# Nanobody mutations against the exodeoxyribonuclease 7 small subunit

The target is the exodeoxyribonuclease 7 small subunit from Acidobacteriota.

Target sequence: MPTFEENLKALETVVEQLERGDLPLEDSVKLFEQGMALSAACKQDLEAAEGKLQVLMKQQNGKMEAKDLNLE

Starting nanobody, numbered sequentially rather than by an antibody scheme: QVQLVESGGGLVQAGGSLRLSCAASESTRSSYAMGWFRQAPGPEREFVATIELISGITYYRNSVKGRFTISRDNAKNTVYLQMNNMKPEDTAVYYCAAFSTPNSYDPNLPAYWGQGTQVTVSS

Here is the predicted structure of the unmutated complex.
């Protein structure tokens, strides 16, 4: 399973290749699709990290409300 | 239809090297990635390495990083796996695989499989 850092580096590589503009259209579409899949993977990891930070910030403020941990 | 043919398997002593090749019967422009899985005696094929055919980005199983290198020759519709510093636990049937989606490390997603080539590492 690739890490967030691996997926982010791969996404940067894909973007650089697309920016060069030297690929046939068909290959560029496939490369863009790979970039979309990588972007989605990175976003998922960022959302998970943001959720962990929210829990930690609530704990540091001395408030640990059940509704924040058991959202309804 | 894409047919995949592996070659280069065989017997090697621990610490030795082998190079596997996987030739596709026709252009792989409809595929996003090609790579290698392996199956030791036991139930499951495990991911070894893949390469994205357009971007050239590679992925490796952690236990083979630094020892195995995947490469491609798109003009020949062929991928290679250079296996160095081989260990007895590398003993397996190695399968070439091709993906028609951009998720190139899940053993349940390959659209095409080769017949497999035996690799045996003697201690």
């Amino acid at each position: 399973m690739p890490t967030f850092e691996e997926n982010l580096k791969a996404l940067e590589t894909v973007v650089e290749q697309l920016e060069r503009g030297d690929l046939p259209l068909e290959d560029s579409v496939k490369l863009f699709e790979q970039g979309m899949a990588l972007s989605a993977a990175c976003k998922q990891d960022l959302e998970a990290a943001e959720g962990k930070l929210q829990v930690l910030m609530k704990q540091q403020n001395g408030k640990m409300e059940a509704k924040d941990l058991n959202l309804e | 239809q894409v047919q995949l043919v592996e070659s280069g398997g065989g017997l090697v002593q621990a610490g030795g090297s082998l190079r596997l090749s996987c030739a596709a019967s026709e252009s792989t422009r409809s595929s996003y990635a090609m790579g290698w899985f392996r199956q030791a005696p036991g139930p499951e094929r495990e991911f070894v390495a893949t390469i994205e055919l357009i971007s050239g980005i590679t992925y490796y199983r952690n236990s083979v990083k630094g020892r195995f290198t995947i490469s491609r020759d798109n003009a020949k519709n062929t991928v290679y796996l250079q296996m160095n510093n081989m260990k007895p636990e590398d003993t397996a049937v190695y399968y070439c695989a091709a993906f028609s989606t951009p998720n190139s490390y899940d053993p349940n997603l390959p659209a095409y499989w080769g017949q497999g080539t035996q690799v045996t590492v003697s201690s």

Every structure and binding outcome described here was predicted by computation, and none was measured.

Design 1. I57Q, in CDR2, left the nanobody far less likely to bind, by the model. Ile57 had rested against Ala10 and Thr13 on a target helix, whereas the glutamine variant could not be placed reliably. A polar amide was probably a poor substitute for hydrocarbon against these small, methyl-bearing side chains. The starting nanobody remained the parent sequence.

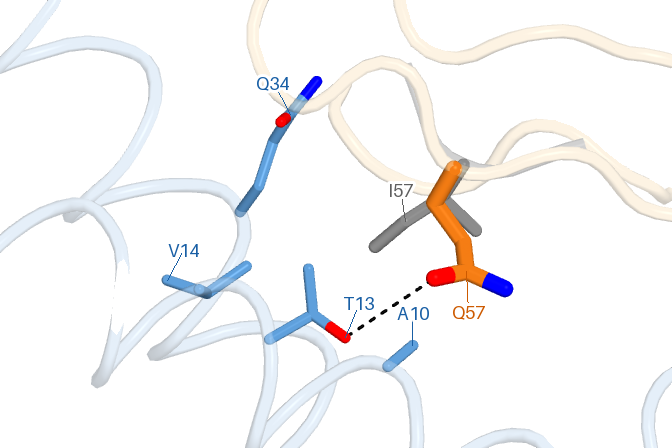
I57Q beside target Ala10, Thr13, Val14 and Gln34, with the old side chain in gray, the new one in orange and target residues in blue. In every panel, a dashed line is a polar contact in that particular model; the text goes by what most predictions agree on, which may be fewer bonds.

Design 2. I54Y and S55P in CDR2, with P102L in CDR3, were predicted to be very harmful and were discarded. Ile54 had lain against target Asp27, Lys30 and Leu31, and Pro102 against target Gln34 and Ala37. Ser55 had made a backbone hydrogen bond to target Gln17 and a hydrogen bond to Gln34. No dependable complex emerged. Tyrosine may have crowded the site, and proline lacks both a hydroxyl and a backbone NH, but the effects could not be separated.

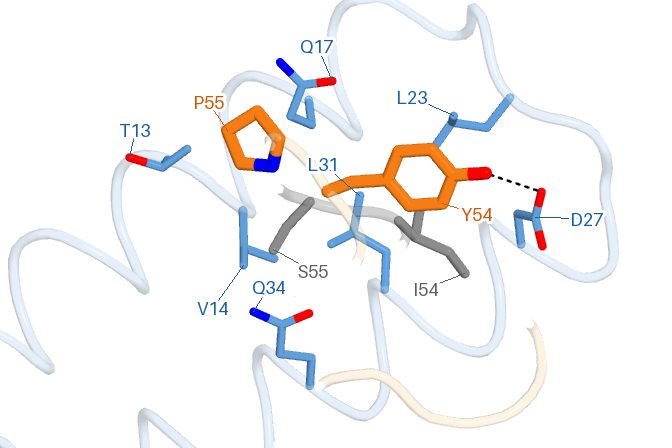
I54Y and S55P near target Gln17, Asp27, Leu31 and Gln34.

Design 3. With S31F and Y32H in CDR1 and S104P in CDR3, the nanobody was more likely to bind, by the model. His32 preserved the tyrosine's packing on target Lys30 and Glu33 and its hydrogen bond to Glu33. Residue 31 still only grazed Lys30, residue 104 had no lasting target contact, and the binder's Arg29 lost a backbone hydrogen bond to Lys30. The contacts did not account for the gain, and all three mutations entered the parent sequence without individual credit.

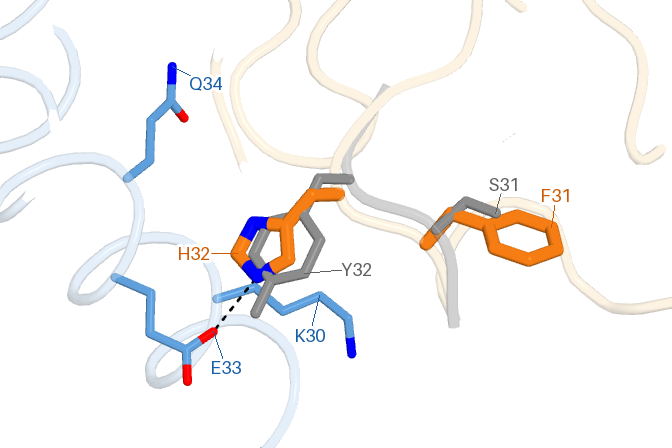
Y32H and S31F with target Lys30, Glu33 and Gln34.

Design 4. The CDR2 mutation E52W was predicted to be helpful and was carried forward. Tryptophan lay against target Gln34, as glutamate had. Elsewhere, the binder's Tyr59 gained packing on target Met1 and Glu6 and a hydrogen bond to the Met1 backbone, while Ile54 lost touch with target Leu31 and Pro102 with Gln34. A broad, neutral indole may have covered the glutamine better than a carboxylate, which is costly to withdraw from water.

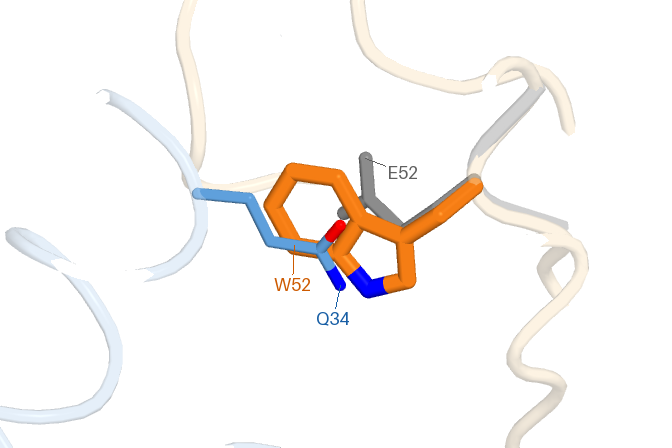
E52W beside target Gln34.

Design 5. Combining S55M and Y59P in CDR2 with Y105V in CDR3 made binding much less likely, by the model, and the set was dropped. In the parent sequence, Ser55 had hydrogen-bonded to target Gln17 and Gln34, while Tyr59 and Tyr105 both lay against target Met1 and Pro2. The variant had no trustworthy binding geometry. Removing a small hydroxyl and both aromatic rings plausibly disturbed separate parts of the interface at once.

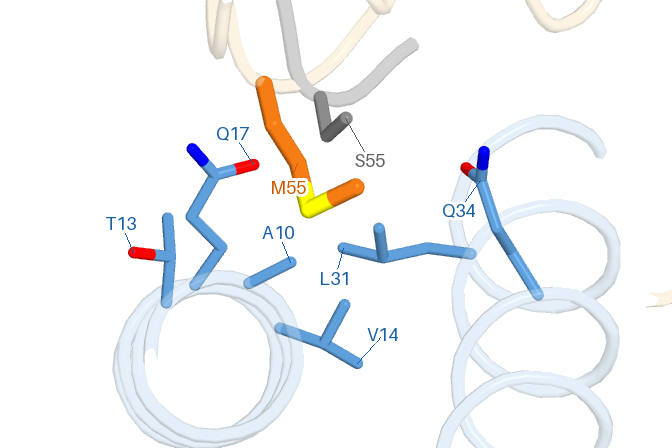
S55M among target Ala10, Thr13, Val14, Gln17, Leu31 and Gln34.

Design 6. P110A, in CDR3, was predicted to be helpful and joined the parent sequence. Neither proline nor alanine made a persistent contact with the target, although the binder's Ile54 recovered its packing on target Leu31. The benefit was presumably indirect. Proline restricts the backbone, and its removal may have allowed the loops to settle differently.

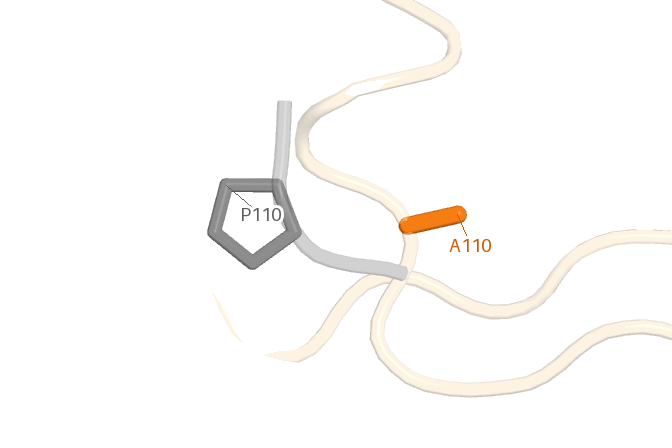
P110A, with no target residue near enough to be drawn.

Design 7. After H32R, in CDR1, the nanobody was less likely to bind, by the model. Arginine kept the packing on target Lys30 and Glu33 and formed a salt bridge with Glu33, but it also brought positive charge close to Lys30. The binder's Arg29 came near that lysine too, gaining a backbone hydrogen bond to it and a salt bridge with target Glu26. Repulsion may have outweighed the new attractions, so that a largely neutral ring suited this mixed-charge site better. His32 stayed.

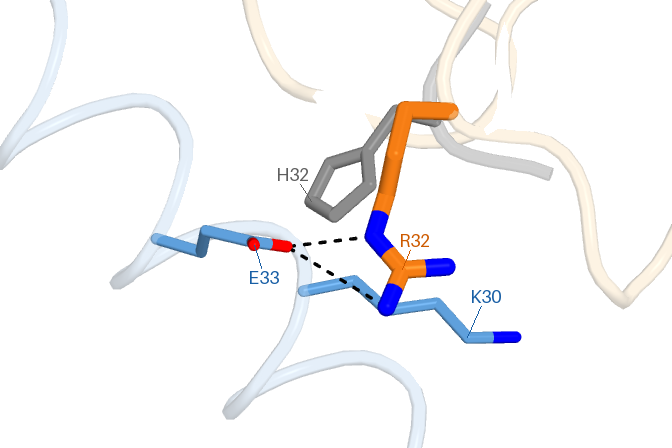
H32R beside target Lys30 and Glu33.

Design 8. P102L alone was predicted to be harmless, with no clear benefit, and was not adopted. Proline had touched target Ala37, and leucine reached Glu33 as well. The position evidently accommodated either nonpolar side chain. Although the parent sequence had since changed, this suggested that the loss in design 2 arose from the CDR2 mutations.

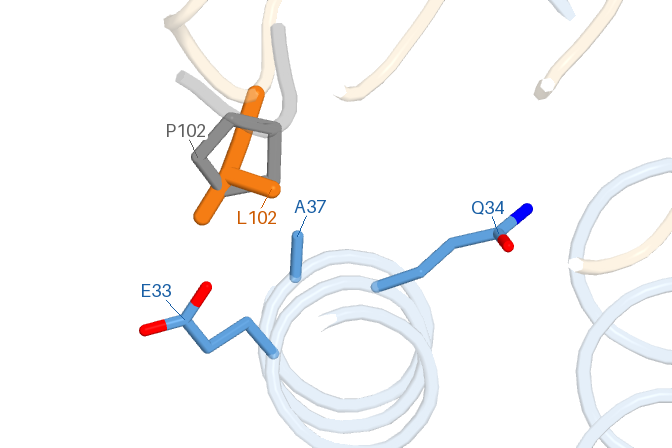
P102L near target Glu33, Gln34 and Ala37.

Design 9. W52Y, I57L and Y105M together were predicted to be harmful and were set aside. Tyr52 still met target Gln34, and Leu57 still met Ala10 and Thr13, but Met105 held only target Pro2, releasing Met1. The binder's Tyr59 lost its contacts with Met1 and Glu6, while Pro102 picked up target Glu33 and Gln34. These shifts partly reversed those of design 4, which hinted at a role for the smaller ring at 52 without isolating it.

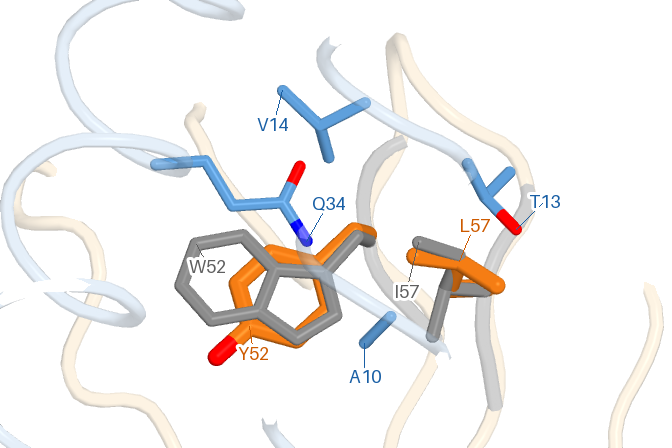
I57L and W52Y with target Ala10, Thr13, Val14 and Gln34.

Design 10. The model rated I54K far less likely to bind than the parent sequence, which kept its isoleucine. That side chain had packed against target Asp27, Lys30 and Leu31, but with lysine no reliable complex was obtained. Although Asp27 offered an opposite charge, a long cation probably fitted poorly beside Lys30 and the nonpolar Leu31.

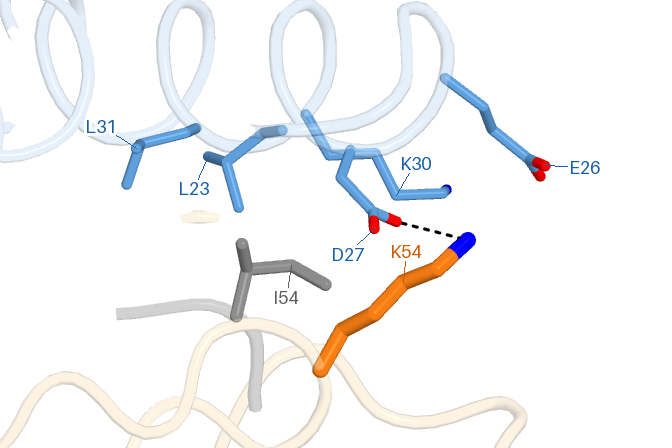
I54K among target Leu23, Glu26, Asp27, Lys30 and Leu31.

Design 11. S55Y, I57R and Y105F were predicted to be strongly harmful as a group, and none was kept. The model could not settle on a binding arrangement. A bulky ring had replaced the serine bonded to target Gln17 and Gln34, and a charge had replaced the isoleucine on target Ala10 and Thr13. Either seemed more disruptive than removing the hydroxyl from Tyr105, beside target Met1 and Pro2, but blame could not be assigned.

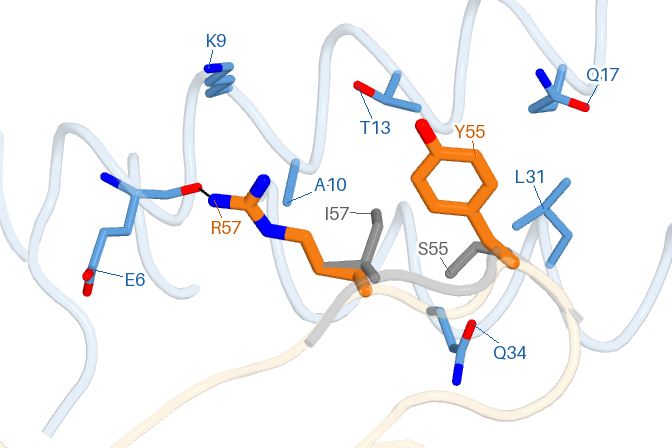
S55Y and I57R near target Glu6, Ala10, Thr13, Gln17 and Gln34.

Design 12. Y105R made the nanobody much less likely to bind, by the model, and was rejected. Arginine retained the contact with target Pro2 but not with Met1, and the binder's Tyr59 lost its hold on Met1 and Glu6. Aromatic rings pack well on proline and methionine, so a flexible, charged side chain was probably a poor match for this nonpolar end of the target.

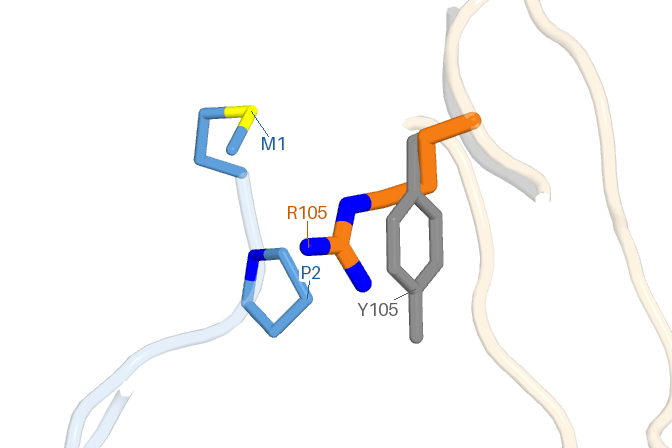
Y105R beside target Met1 and Pro2.

Design 13. The CDR1 mutation S30R was predicted to be harmless but no improvement. Serine had only brushed target Lys30, whereas arginine made a backbone hydrogen bond to it. Such a bond need not depend on the side chain, and at this peripheral position it apparently counted for little. The parent sequence retained Ser30.

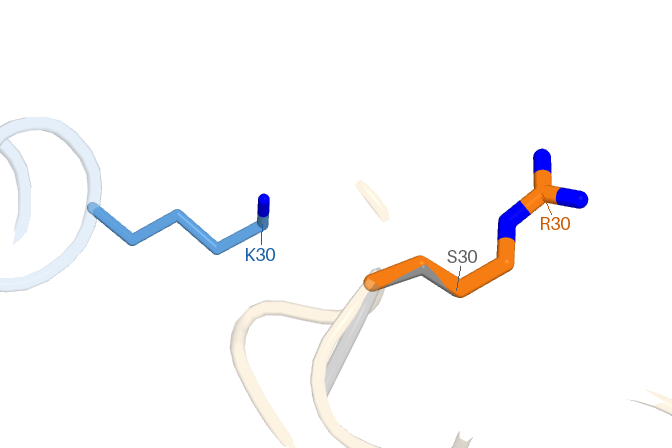
S30R near target Lys30.

Design 14. With R29M, also in CDR1, the nanobody was about as likely to bind as before, by the model. The salt bridge from Arg29 to target Asp27 gave way to glancing contacts with Asp27 and Lys30. Ion pairs exposed to water often contribute little, which may explain why this one was dispensable. The mutation was not carried forward.

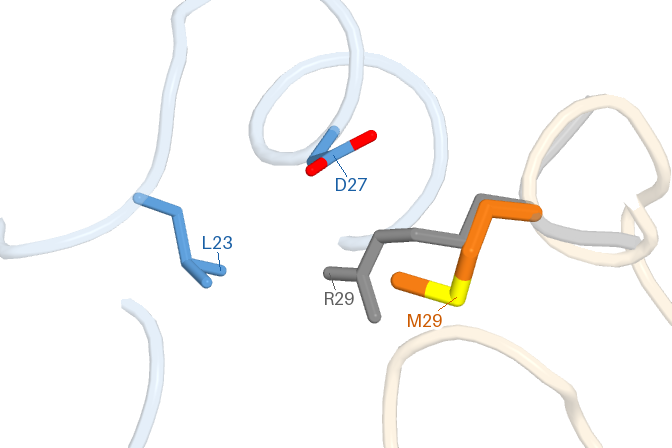
R29M near target Leu23 and Asp27.

Design 15. W52E, a return to the starting residue, was predicted to be very harmful, and Trp52 was retained. Glutamate still touched target Gln34, and the binder's Pro102 regained contact with it, but Tyr59 again came away from target Met1 and Glu6. Together with design 4, this showed a modelled preference for tryptophan in two different backgrounds, perhaps because its bulk helped seat the neighboring residues.

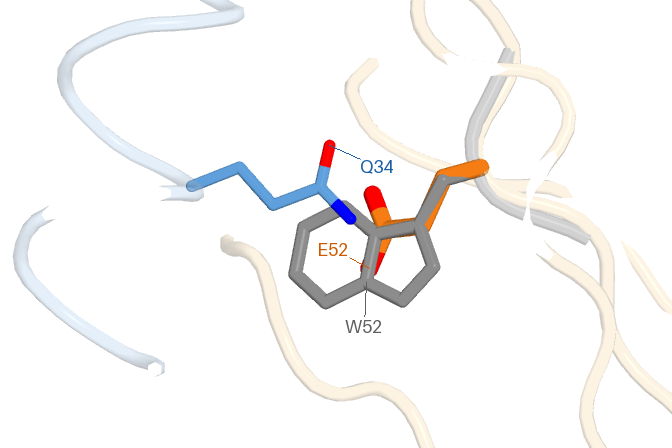
W52E beside target Gln34.

Design 16. Y59M left the predicted likelihood of binding essentially unchanged and was not adopted. Methionine packed on target Pro2 and Glu6, giving up the tyrosine's packing on Met1 and its hydrogen bond to that backbone. Those Met1 contacts therefore appeared unnecessary, and their loss in earlier designs was probably a symptom of altered fit more than its cause.

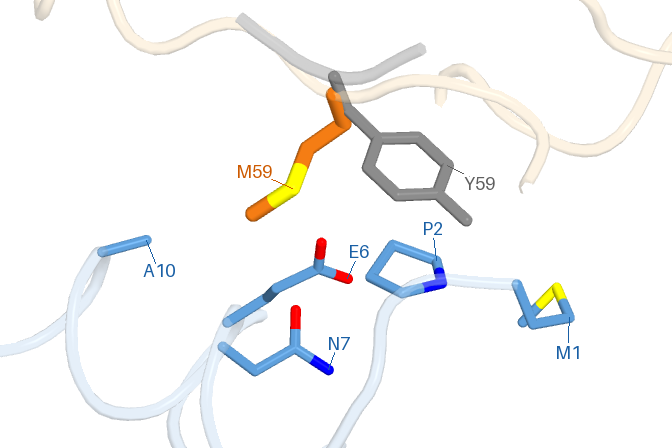
Y59M with target Met1, Pro2, Glu6, Asn7 and Ala10.

Design 17. Shortening a CDR2 side chain through I54V was predicted to be harmless. Valine reproduced the isoleucine's packing against target Asp27, Lys30 and Leu31, suggesting that a compact, branched hydrocarbon sufficed. With nothing clearly gained, Ile54 remained in the parent sequence.

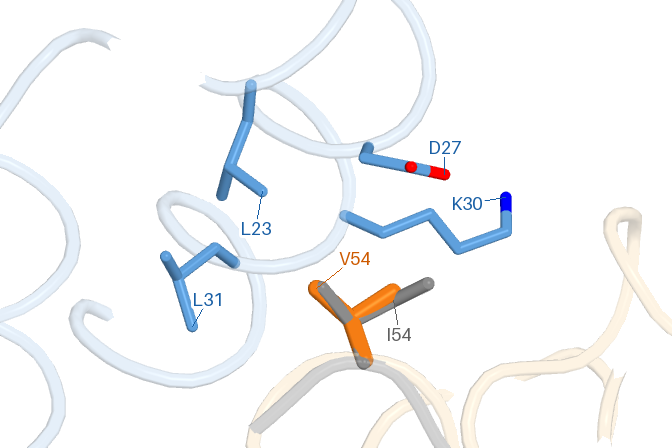
I54V among target Leu23, Asp27, Lys30 and Leu31.

Design 18. A nanobody carrying S30N, H32Y and W52Y was far less likely to bind, by the model, and was discarded. Asn30 skimmed target Lys30 as serine had. Tyr32 kept the hydrogen bond and packing with target Glu33 but no longer lay against Lys30. Tyr52 still met target Gln34, while the binder's Tyr59 lost Met1. As in design 9, tyrosine at 52 accompanied a decline, although the other mutations could have contributed.

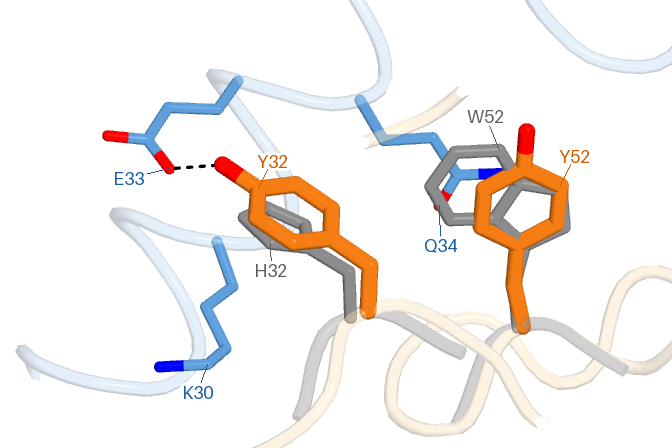
H32Y and W52Y with target Lys30, Glu33 and Gln34.

Design 19. I54R was predicted to be severely harmful and was not kept. In place of the isoleucine's packing on target Asp27, Lys30 and Leu31, the model found no credible binding arrangement. The result echoed lysine and contrasted with valine, supporting the inference that this site disfavored long, positively charged side chains.

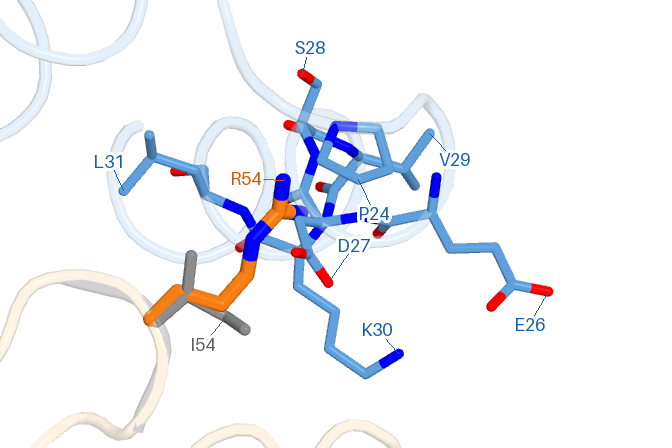
I54R laid onto the earlier design's pose, near target Glu26, Asp27, Lys30 and Leu31.

The best design overall was design 6, which carried S31F, Y32H, E52W, S104P and P110A. By the model, it was far more likely to bind than the starting nanobody, and its interface was predicted with confidence.

Final sequence: QVQLVESGGGLVQAGGSLRLSCAASESTRSFHAMGWFRQAPGPEREFVATIWLISGITYYRNSVKGRFTISRDNAKNTVYLQMNNMKPEDTAVYYCAAFSTPNPYDPNLAAYWGQGTQVTVSS

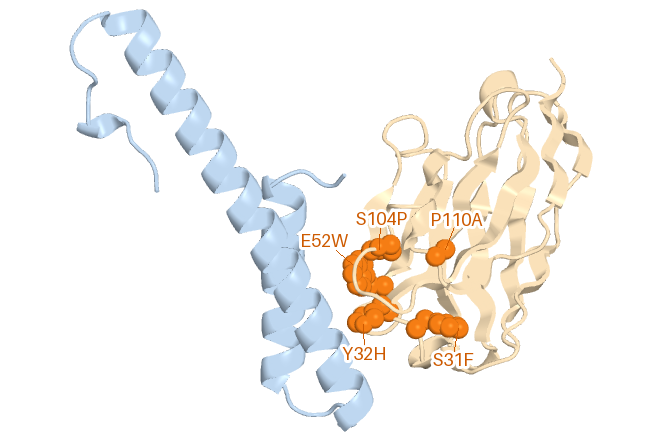
The whole final complex, with the target in pale blue, the binder in pale orange and side chains that differ from the start as orange spheres.

The predictions favored an interface centered on the binder's CDR2. They preferred tryptophan at 52 against target Gln34, isoleucine or valine at 54 against Asp27, Lys30 and Leu31, and isoleucine at 57 against Ala10 and Thr13. Ser55 supplied hydrogen bonds to target Gln17 and Gln34, and every design replacing it fared much worse, though always with other mutations present. At the target's N-terminus, the model favored tyrosine at binder position 105 and accepted tyrosine or methionine at 59, while framework Lys65 formed a salt bridge with target Glu6 that was never tested. Histidine at 32 suited the target's Lys30 and Glu33, and proline or leucine served at 102 beside Ala37. Alanine was preferred to proline at 110, away from the target.

The predictions argued against glutamate at 52, glutamine at 57, lysine or arginine at 54, and arginine at 32 or 105, while binder positions 29 and 30 tolerated the single changes tried. Overall, they favored well-fitted, uncharged side chains in the core of the interface over additional charges, even where a salt bridge was available.